Interviewer: The target, a sigma factor-like helix-turn-helix DNA-binding protein from Catenibacterium, is: MTTDEVREYLKSYKIYKDRIEYIDNKVLNVHSIQYNKVIGRTSEPKSQNDYIMMKEECKKEMENIRNTINRVTTLKYRMALYYRYVDGLTEYDIADIMGMALRTIQRYEYKGIEELANILE

The starting nanobody, numbered sequentially along its chain, is: QVQLVESGGGLVQAGGSLRLSCAASGLTFSIYNMGWFRQAPGKEREFVAAIIFPGRTKYADSVKGRFTISRDNSKNTQYLQMNSLKPEDTAVYYCAAAKLALLWYSGFVDYWGQGTQVTVSS

Folding the sequences together gives this model.
Amino acid sequence: MTTDEVREYLKSYKIYKDRIEYIDNKVLNVHSIQYNKVIGRTSEPKSQNDYIMMKEECKKEMENIRNTINRVTTLKYRMALYYRYVDGLTEYDIADIMGMALRTIQRYEYKGIEELANILE
Amino acid sequence: QVQLVESGGGLVQAGGSLRLSCAASGLTFSIYNMGWFRQAPGKEREFVAAIIFPGRTKYADSVKGRFTISRDNSKNTQYLQMNSLKPEDTAVYYCAAAKLALLWYSGFVDYWGQGTQVTVSS
């Protein structure tokens, strides 16, 4: 795997999180309930139950990303990636939390992604 | 400008095989998840297969064991090998590309190809 492929994969965590939030706040809270008994199910959500299923699949992809980050063996690299991609913190916030220079955090992120690129084949 | 161009469709006898190709241009192919949908006359477009980062595959139940999706990033191309074809497989087959893994939901698909006709005669 390339480091660019790994980085784009990790970036997708936030996109899934935002879509779950949208589903929870705009779709499921409106009390618009349509139940469809579907054999040969379509690829688009058409009911509240279909949106619940999509949300669960988004959560599963987010879990896959967290489990991927957890395969980084170097603790500081793993912590930097988790703060950056799971918690969504800026590099400046991560540097403050970890007590490191900004450049050190950027190096930790790069090294963590490099470890993953070597592992993910 | 992104283009996805399918090829390899045609007419085949039941039990036969076809290999579809989808060549991509205008995108960084390696960072996209790739897939196939199909649409029979009078039916909604349905998911067929996906190959998603870091190499996972997903298939519709109706094609499991008969179809195999693959990709060659050096050629910016994905493939669908279709074996043991049935008349029910008759459809227009569409190439799909998406940044997210959940491209079996068509609303997550970022780019579509023009489609290629597959016709399976009894």

Where do they meet?

Designer: On a mostly helical site. The binder's CDR1 and CDR2 lie near the target's N-terminus, while CDR3 covers target residues including Tyr16, Arg19, Met54, Glu57 and Glu61. All structures and binding outcomes here are computer predictions, not measurements.

Interviewer: Each variant is built on the incumbent, the best design so far. Take binder Phe29 to Pro and Lys58 to Tyr, where neither old residue steadily touches the target. Is that bad news for binding?

Designer: Yes, the prediction is far worse. No reliable pose emerges, so contacts cannot explain why.

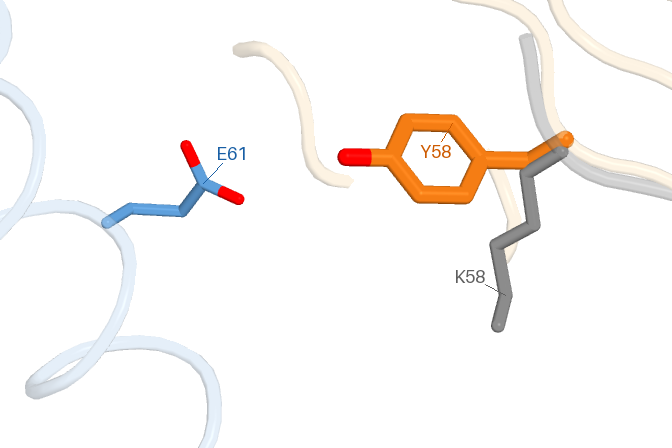
Lys58 to Tyr near target Glu61, overlaid on the earlier pose, with the old side chain gray, the new one orange and target residues blue. Each close-up shows one of several predicted models, with close polar atoms joined by dashes; the discussion ignores those that don't recur across predictions.

Interviewer: Would Phe29 to Pro with Tyr32 to Asn strengthen the grip? Tyr32 also lacks a steady contact.

Designer: Yes, predicted binding strengthens, making this the incumbent. Pro29 rests against target Glu8, and Asn32 hydrogen-bonds to the backbone of target Glu5. Binder Ile31 loses its contacts and Lys99 its salt bridge. CDR1 may sit better this way, and Pro29 is evidently acceptable with this partner.

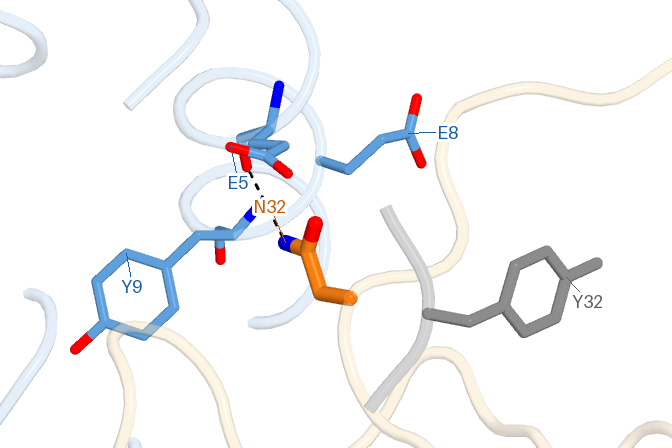
Tyr32 to Asn, with target Glu5, Glu8 and Tyr9.

Interviewer: Ser30 touches target Glu5, and Leu100 lies against target Ser12, Ile15 and Tyr16. Can I order Ser30 to Tyr and Leu100 to Tyr without losing binding?

Designer: No, expect a steep drop. Tyr30 displaces Pro29 at target Glu8, and Tyr100 retains only Ile15. A rigid ring may fit that helix less well than leucine.

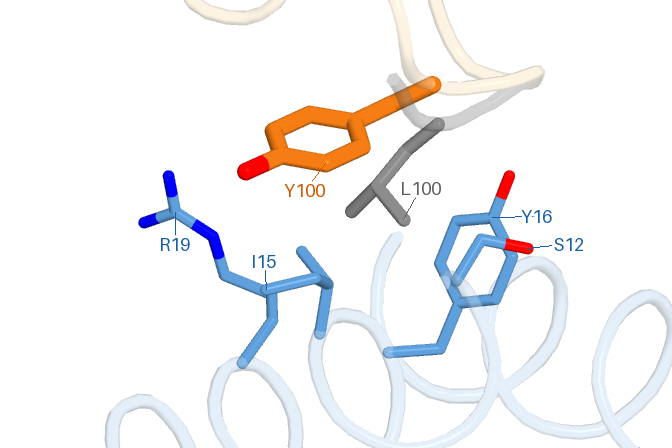
Leu100 to Tyr, with target Ser12, Ile15, Tyr16 and Arg19.

Interviewer: Are Leu100 to Trp and Ala101 to Gly bad news? Beside that leucine, Ala101 touches target Glu61, and its backbone hydrogen-bonds to target Tyr16.

Designer: Yes, very bad in the model, which finds no dependable pose. Added bulk beside a more flexible backbone could unsettle CDR3.

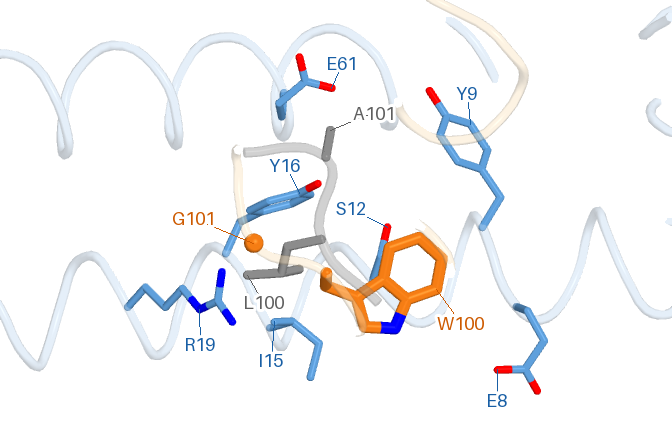
Leu100 to Trp and Ala101 to Gly, with target residues including Ile15, Tyr16 and Glu61.

Interviewer: Phe53 nestles among target Met1, Glu5, Val6, Tyr9 and Leu120. Tyr105 lies on target Met54 and Glu57, hydrogen-bonding to the latter. Would Phe53 to Asn and Tyr105 to Phe tighten the hold?

Designer: No, the predicted hold weakens greatly. Asn53 reaches only Met1, while Phe105 keeps its packing without the hydrogen bond, and CDR1 contacts rearrange. I suspect the loss of the ring from that largely hydrophobic patch, though neither change is isolated.

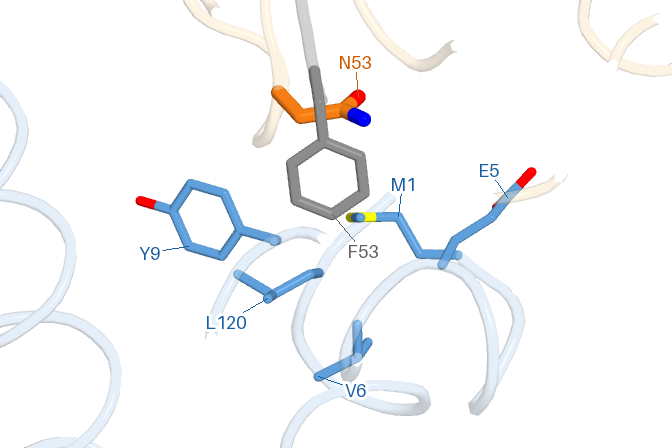
Phe53 to Asn, with target Met1, Glu5, Val6, Tyr9 and Leu120.

Interviewer: Asn32 bonds to the target's Glu5 backbone, and Tyr105 covers Met54 and Glu57. Can I safely order Asn32 to Asp and Tyr105 to Arg?

Designer: No, binding likely falls sharply, and the pose is uncertain. Aspartate cannot donate asparagine's side-chain hydrogen bond and would face acidic neighbours. Arginine may also be a poor substitute for the ring.

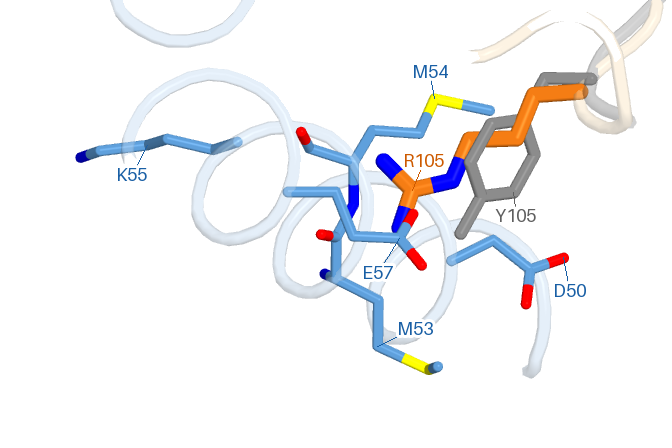
Tyr105 to Arg, overlaid on the earlier pose, with target residues including Met54 and Glu57.

Interviewer: Lys99 only grazes target Ser12 and Ile15, while Trp104 touches and hydrogen-bonds to target Glu57. Do Lys99 to Arg and Trp104 to Lys spell trouble?

Designer: No, the prediction is good news, and this becomes the incumbent. Arg99 lies against Ile15, and Lys104 forms a salt bridge with Glu57. Positive charge plausibly suits this acidic surface. The pose also shifts, moving Pro29 onto target Asp4 and Glu5 and Ser30 onto Glu8, and breaking Asn32's hydrogen bond, so the credit is hard to assign.

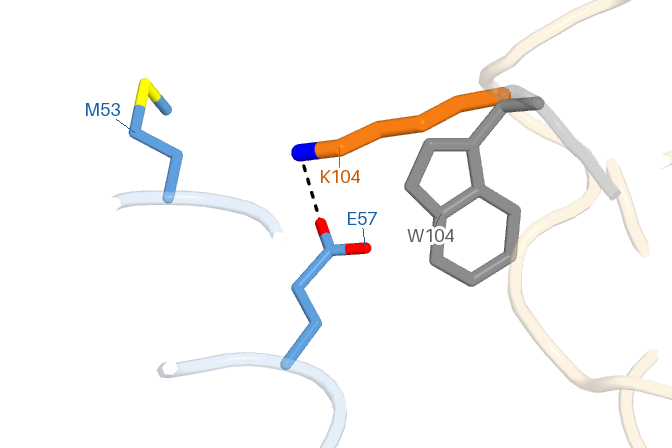
Trp104 to Lys, with target Met53 and Glu57.

Interviewer: Would Arg99 to Lys and Ala101 to Leu improve the grip? Arg99 touches target Ile15, and Ala101 still meets Tyr16 and Glu61.

Designer: No, the modelled grip is far weaker, with no trustworthy pose. Earlier incumbents accommodate Lys99, so crowding by Leu101 is the likelier cause.

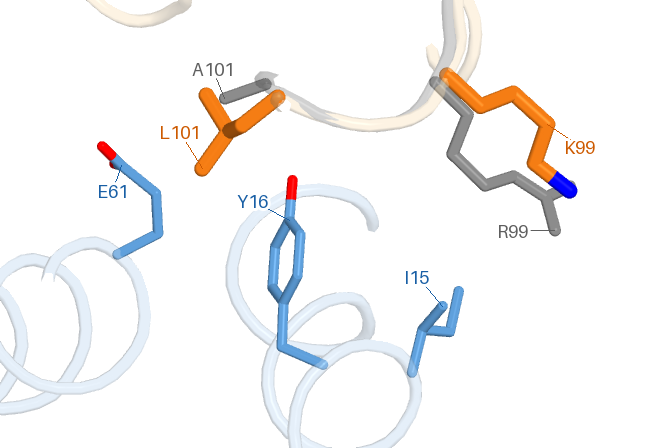
Ala101 to Leu and Arg99 to Lys, with target Ile15, Tyr16 and Glu61.

Interviewer: Can I order Ala101 to Leu with Leu102 to Trp and keep binding? Next to that alanine, Leu102 touches target Met54 and Cys58.

Designer: No, a large loss is predicted. Trp102 adds target Tyr16 and Arg19, and new contacts appear elsewhere, but Leu101 holds nothing steadily and Lys104's salt bridge disappears. The extra bulk probably pushes the loop out of position.

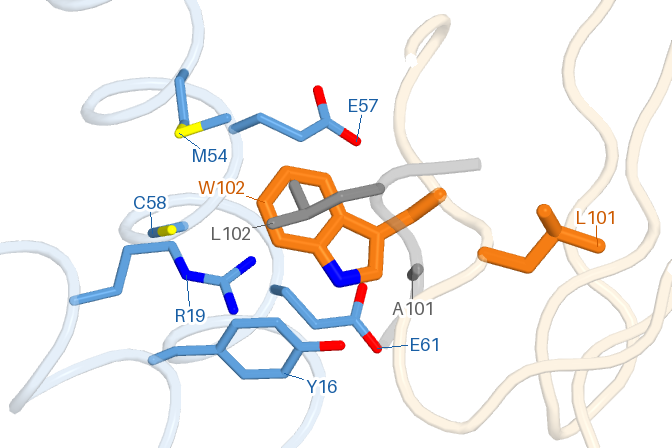
Leu102 to Trp and Ala101 to Leu, with target residues including Tyr16, Arg19, Met54 and Cys58.

Interviewer: Ser30 now touches target Glu8, and Asn32 just brushes Glu5 and Tyr9. Are Ser30 to Asn and Asn32 to Tyr bad news?

Designer: Yes, computed binding is much worse. Asn30 hydrogen-bonds to Glu5, but Tyr32 finds no stable partner. Despite gains at Glu8, binder Pro29 leaves Asp4 and Glu5, and binder Pro54 leaves Leu120. The loops may simply be seated less well.

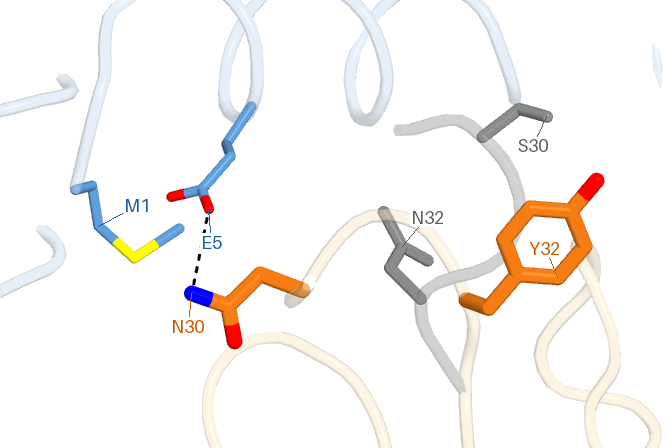
Ser30 to Asn and Asn32 to Tyr near target Met1 and Glu5, with the old binder overlaid on the new pose.

Interviewer: Pro29 rests on target Asp4 and Glu5, and Phe108 on target Arg19 and Met54. Would Pro29 to Ser and Phe108 to Asp strengthen binding?

Designer: Yes, it is predicted to strengthen, and this is the new incumbent. Ser29 keeps both contacts, while Asp108 forms a salt bridge with Arg19. That charge pairing is a plausible reason, though serine may contribute too.

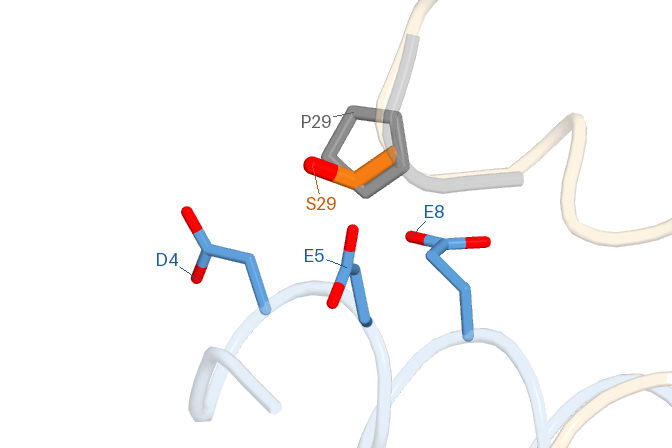
Pro29 to Ser, with target Asp4, Glu5 and Glu8.

Interviewer: Can I order Ala101 to Met and Ser106 to Lys without worry? Ala101 retains target Tyr16 and Glu61, and Ser106 has no lasting contact.

Designer: No, expected binding drops heavily. Yet Met101 keeps the backbone hydrogen bond and packs against both residues, and Lys106 stays unengaged. The contacts don't explain this loss.

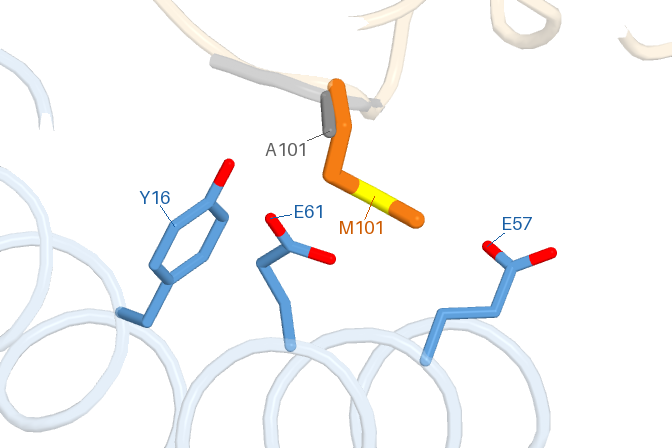
Ala101 to Met, with target Tyr16, Glu57 and Glu61.

Interviewer: Phe53 contacts target Met1, Glu5, Tyr9 and Leu120, and Leu102 now contacts Tyr16 and Cys58. Would Phe53 to Trp and Leu102 to Val hurt?

Designer: Yes, badly, according to the model. Trp53 adds Val6 and a hydrogen bond to Glu5, but neighbouring Pro54 loses Leu120, and Val102 trades Cys58 for Glu57. Valine may be too short, or tryptophan too large. Extra contacts don't guarantee a better fit.

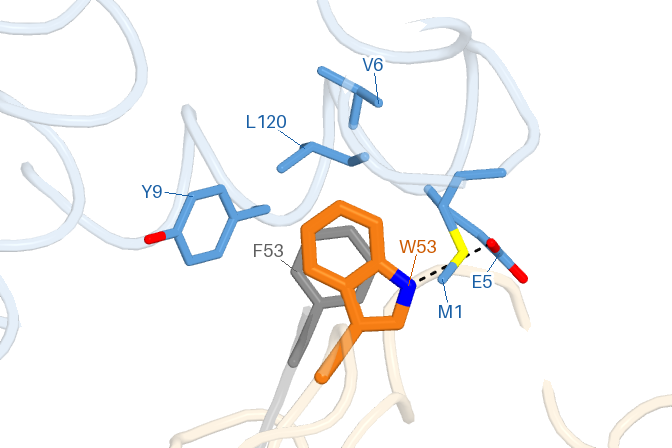
Phe53 to Trp, with target Met1, Glu5, Val6, Tyr9 and Leu120.

Interviewer: Would Leu100 to Phe and Leu102 to Pro firm up the grip? Between them, those leucines cover target Ile15, Tyr16 and Cys58.

Designer: No, the predicted grip is much weaker, and no convincing pose forms. Another ring at 100 may fit poorly, and proline could distort the loop.

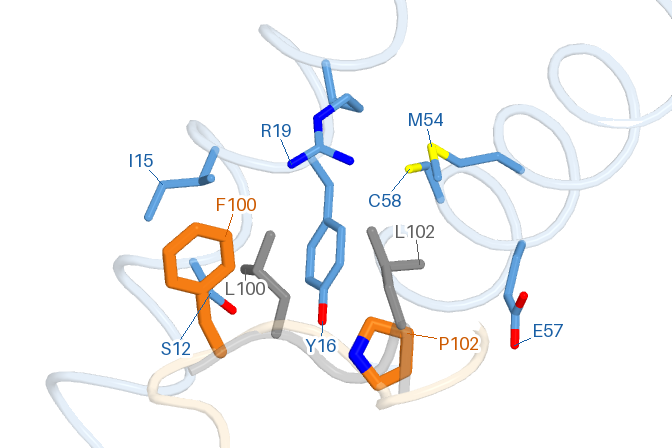
Leu100 to Phe and Leu102 to Pro, overlaid on the earlier pose, with target residues including Ile15, Tyr16 and Cys58.

Interviewer: Ser30 lies against target Glu8, and Tyr105 against target Met54. Are Ser30 to Ile and Tyr105 to Glu safe to order?

Designer: No, binding likely plunges, and the model cannot place the binder confidently. Glutamate would remove the ring and bring negative charge near target Asp50 and Glu57. Isoleucine may also suit its acidic surroundings poorly.

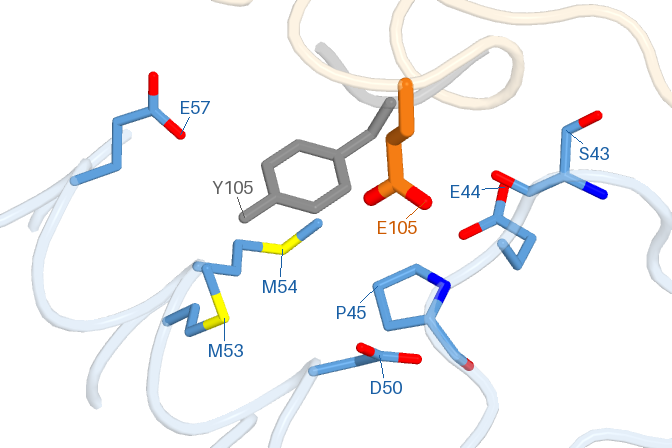
Tyr105 to Glu, overlaid on the earlier pose, with target residues including Asp50, Met54 and Glu57.

Interviewer: Gly107 skims target Ser43 and Glu44, and Asp108 pairs with Arg19. Are Gly107 to Glu and Asp108 to Ser bad news?

Designer: No, the prediction is neither good nor bad, so the incumbent stays. Glu107 touches target Met54, and Ser108 hydrogen-bonds to Arg19. Together they may make up for the lost salt bridge.

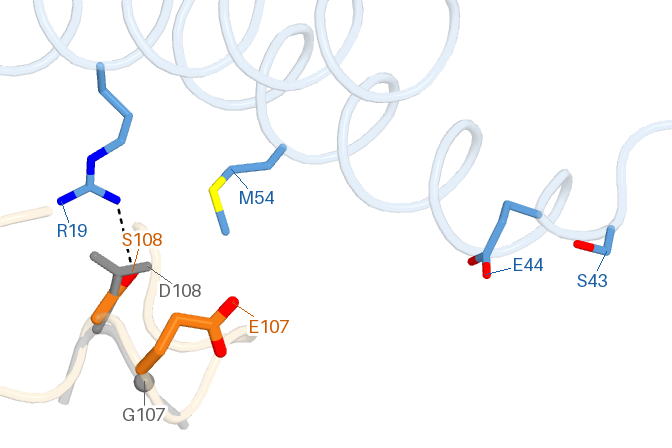
Asp108 to Ser and Gly107 to Glu, with target Arg19, Ser43, Glu44 and Met54.

Interviewer: Would Asn32 to Gly and Tyr105 to Ser strengthen the hold? Asn32 lightly touches target Glu5, Glu8 and Tyr9, and Tyr105 still covers Met54.

Designer: No, the computed hold is far weaker, without a settled pose. Serine would probably leave Met54 uncovered, and glycine could loosen CDR1.

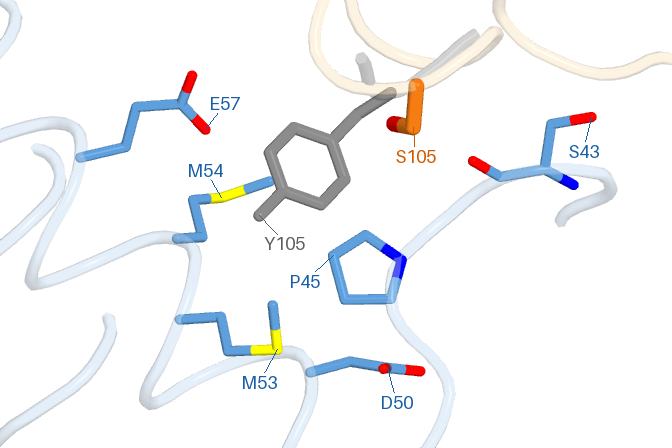
Tyr105 to Ser, overlaid on the earlier pose, with target residues including Met53, Met54 and Glu57.

Interviewer: Which design comes out best?

Designer: The one carrying Phe29 to Ser, Tyr32 to Asn, Lys99 to Arg, Trp104 to Lys and Phe108 to Asp. Its predicted binding is far better than the start's, and its interface is modelled with confidence.

Its sequence is: QVQLVESGGGLVQAGGSLRLSCAASGLTSSINNMGWFRQAPGKEREFVAAIIFPGRTKYADSVKGRFTISRDNSKNTQYLQMNSLKPEDTAVYYCAAARLALLKYSGDVDYWGQGTQVTVSS

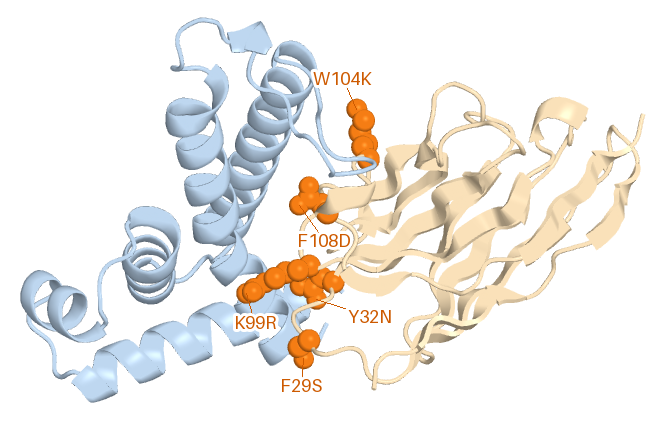
The whole final complex, target pale blue and binder pale orange, with side chains that differ from the start as orange spheres.

Interviewer: What does this target want from a binder?

Designer: The predictions favor a closely fitted, largely hydrophobic centre. Binder Phe53 fills the patch around target Met1, Tyr9 and Leu120. Leu100 and Leu102 cover target Ile15, Tyr16 and Cys58, with little Ala101 between them, its backbone bonded to Tyr16. Tyr105 covers target Met54.

Around that centre they favor complementary charge: binder Arg56 and Lys58 against target Glu61, Arg99 against Glu8, and Asp108 against Arg19, although serine at 108 does about as well alongside Glu107. Small polar residues at 29 and 30 suit the acidic N-terminal helix. Asn32 and Lys104 arrive in improved variants, but neither holds a steady contact in the final model.

The predictions argue against rings at 100, bulk at 30 or 101, and replacing Asn32, Phe53, Ala101, Leu102 or Tyr105. Every change comes paired with another, so these are patterns across variants, and no single residue's effect is established.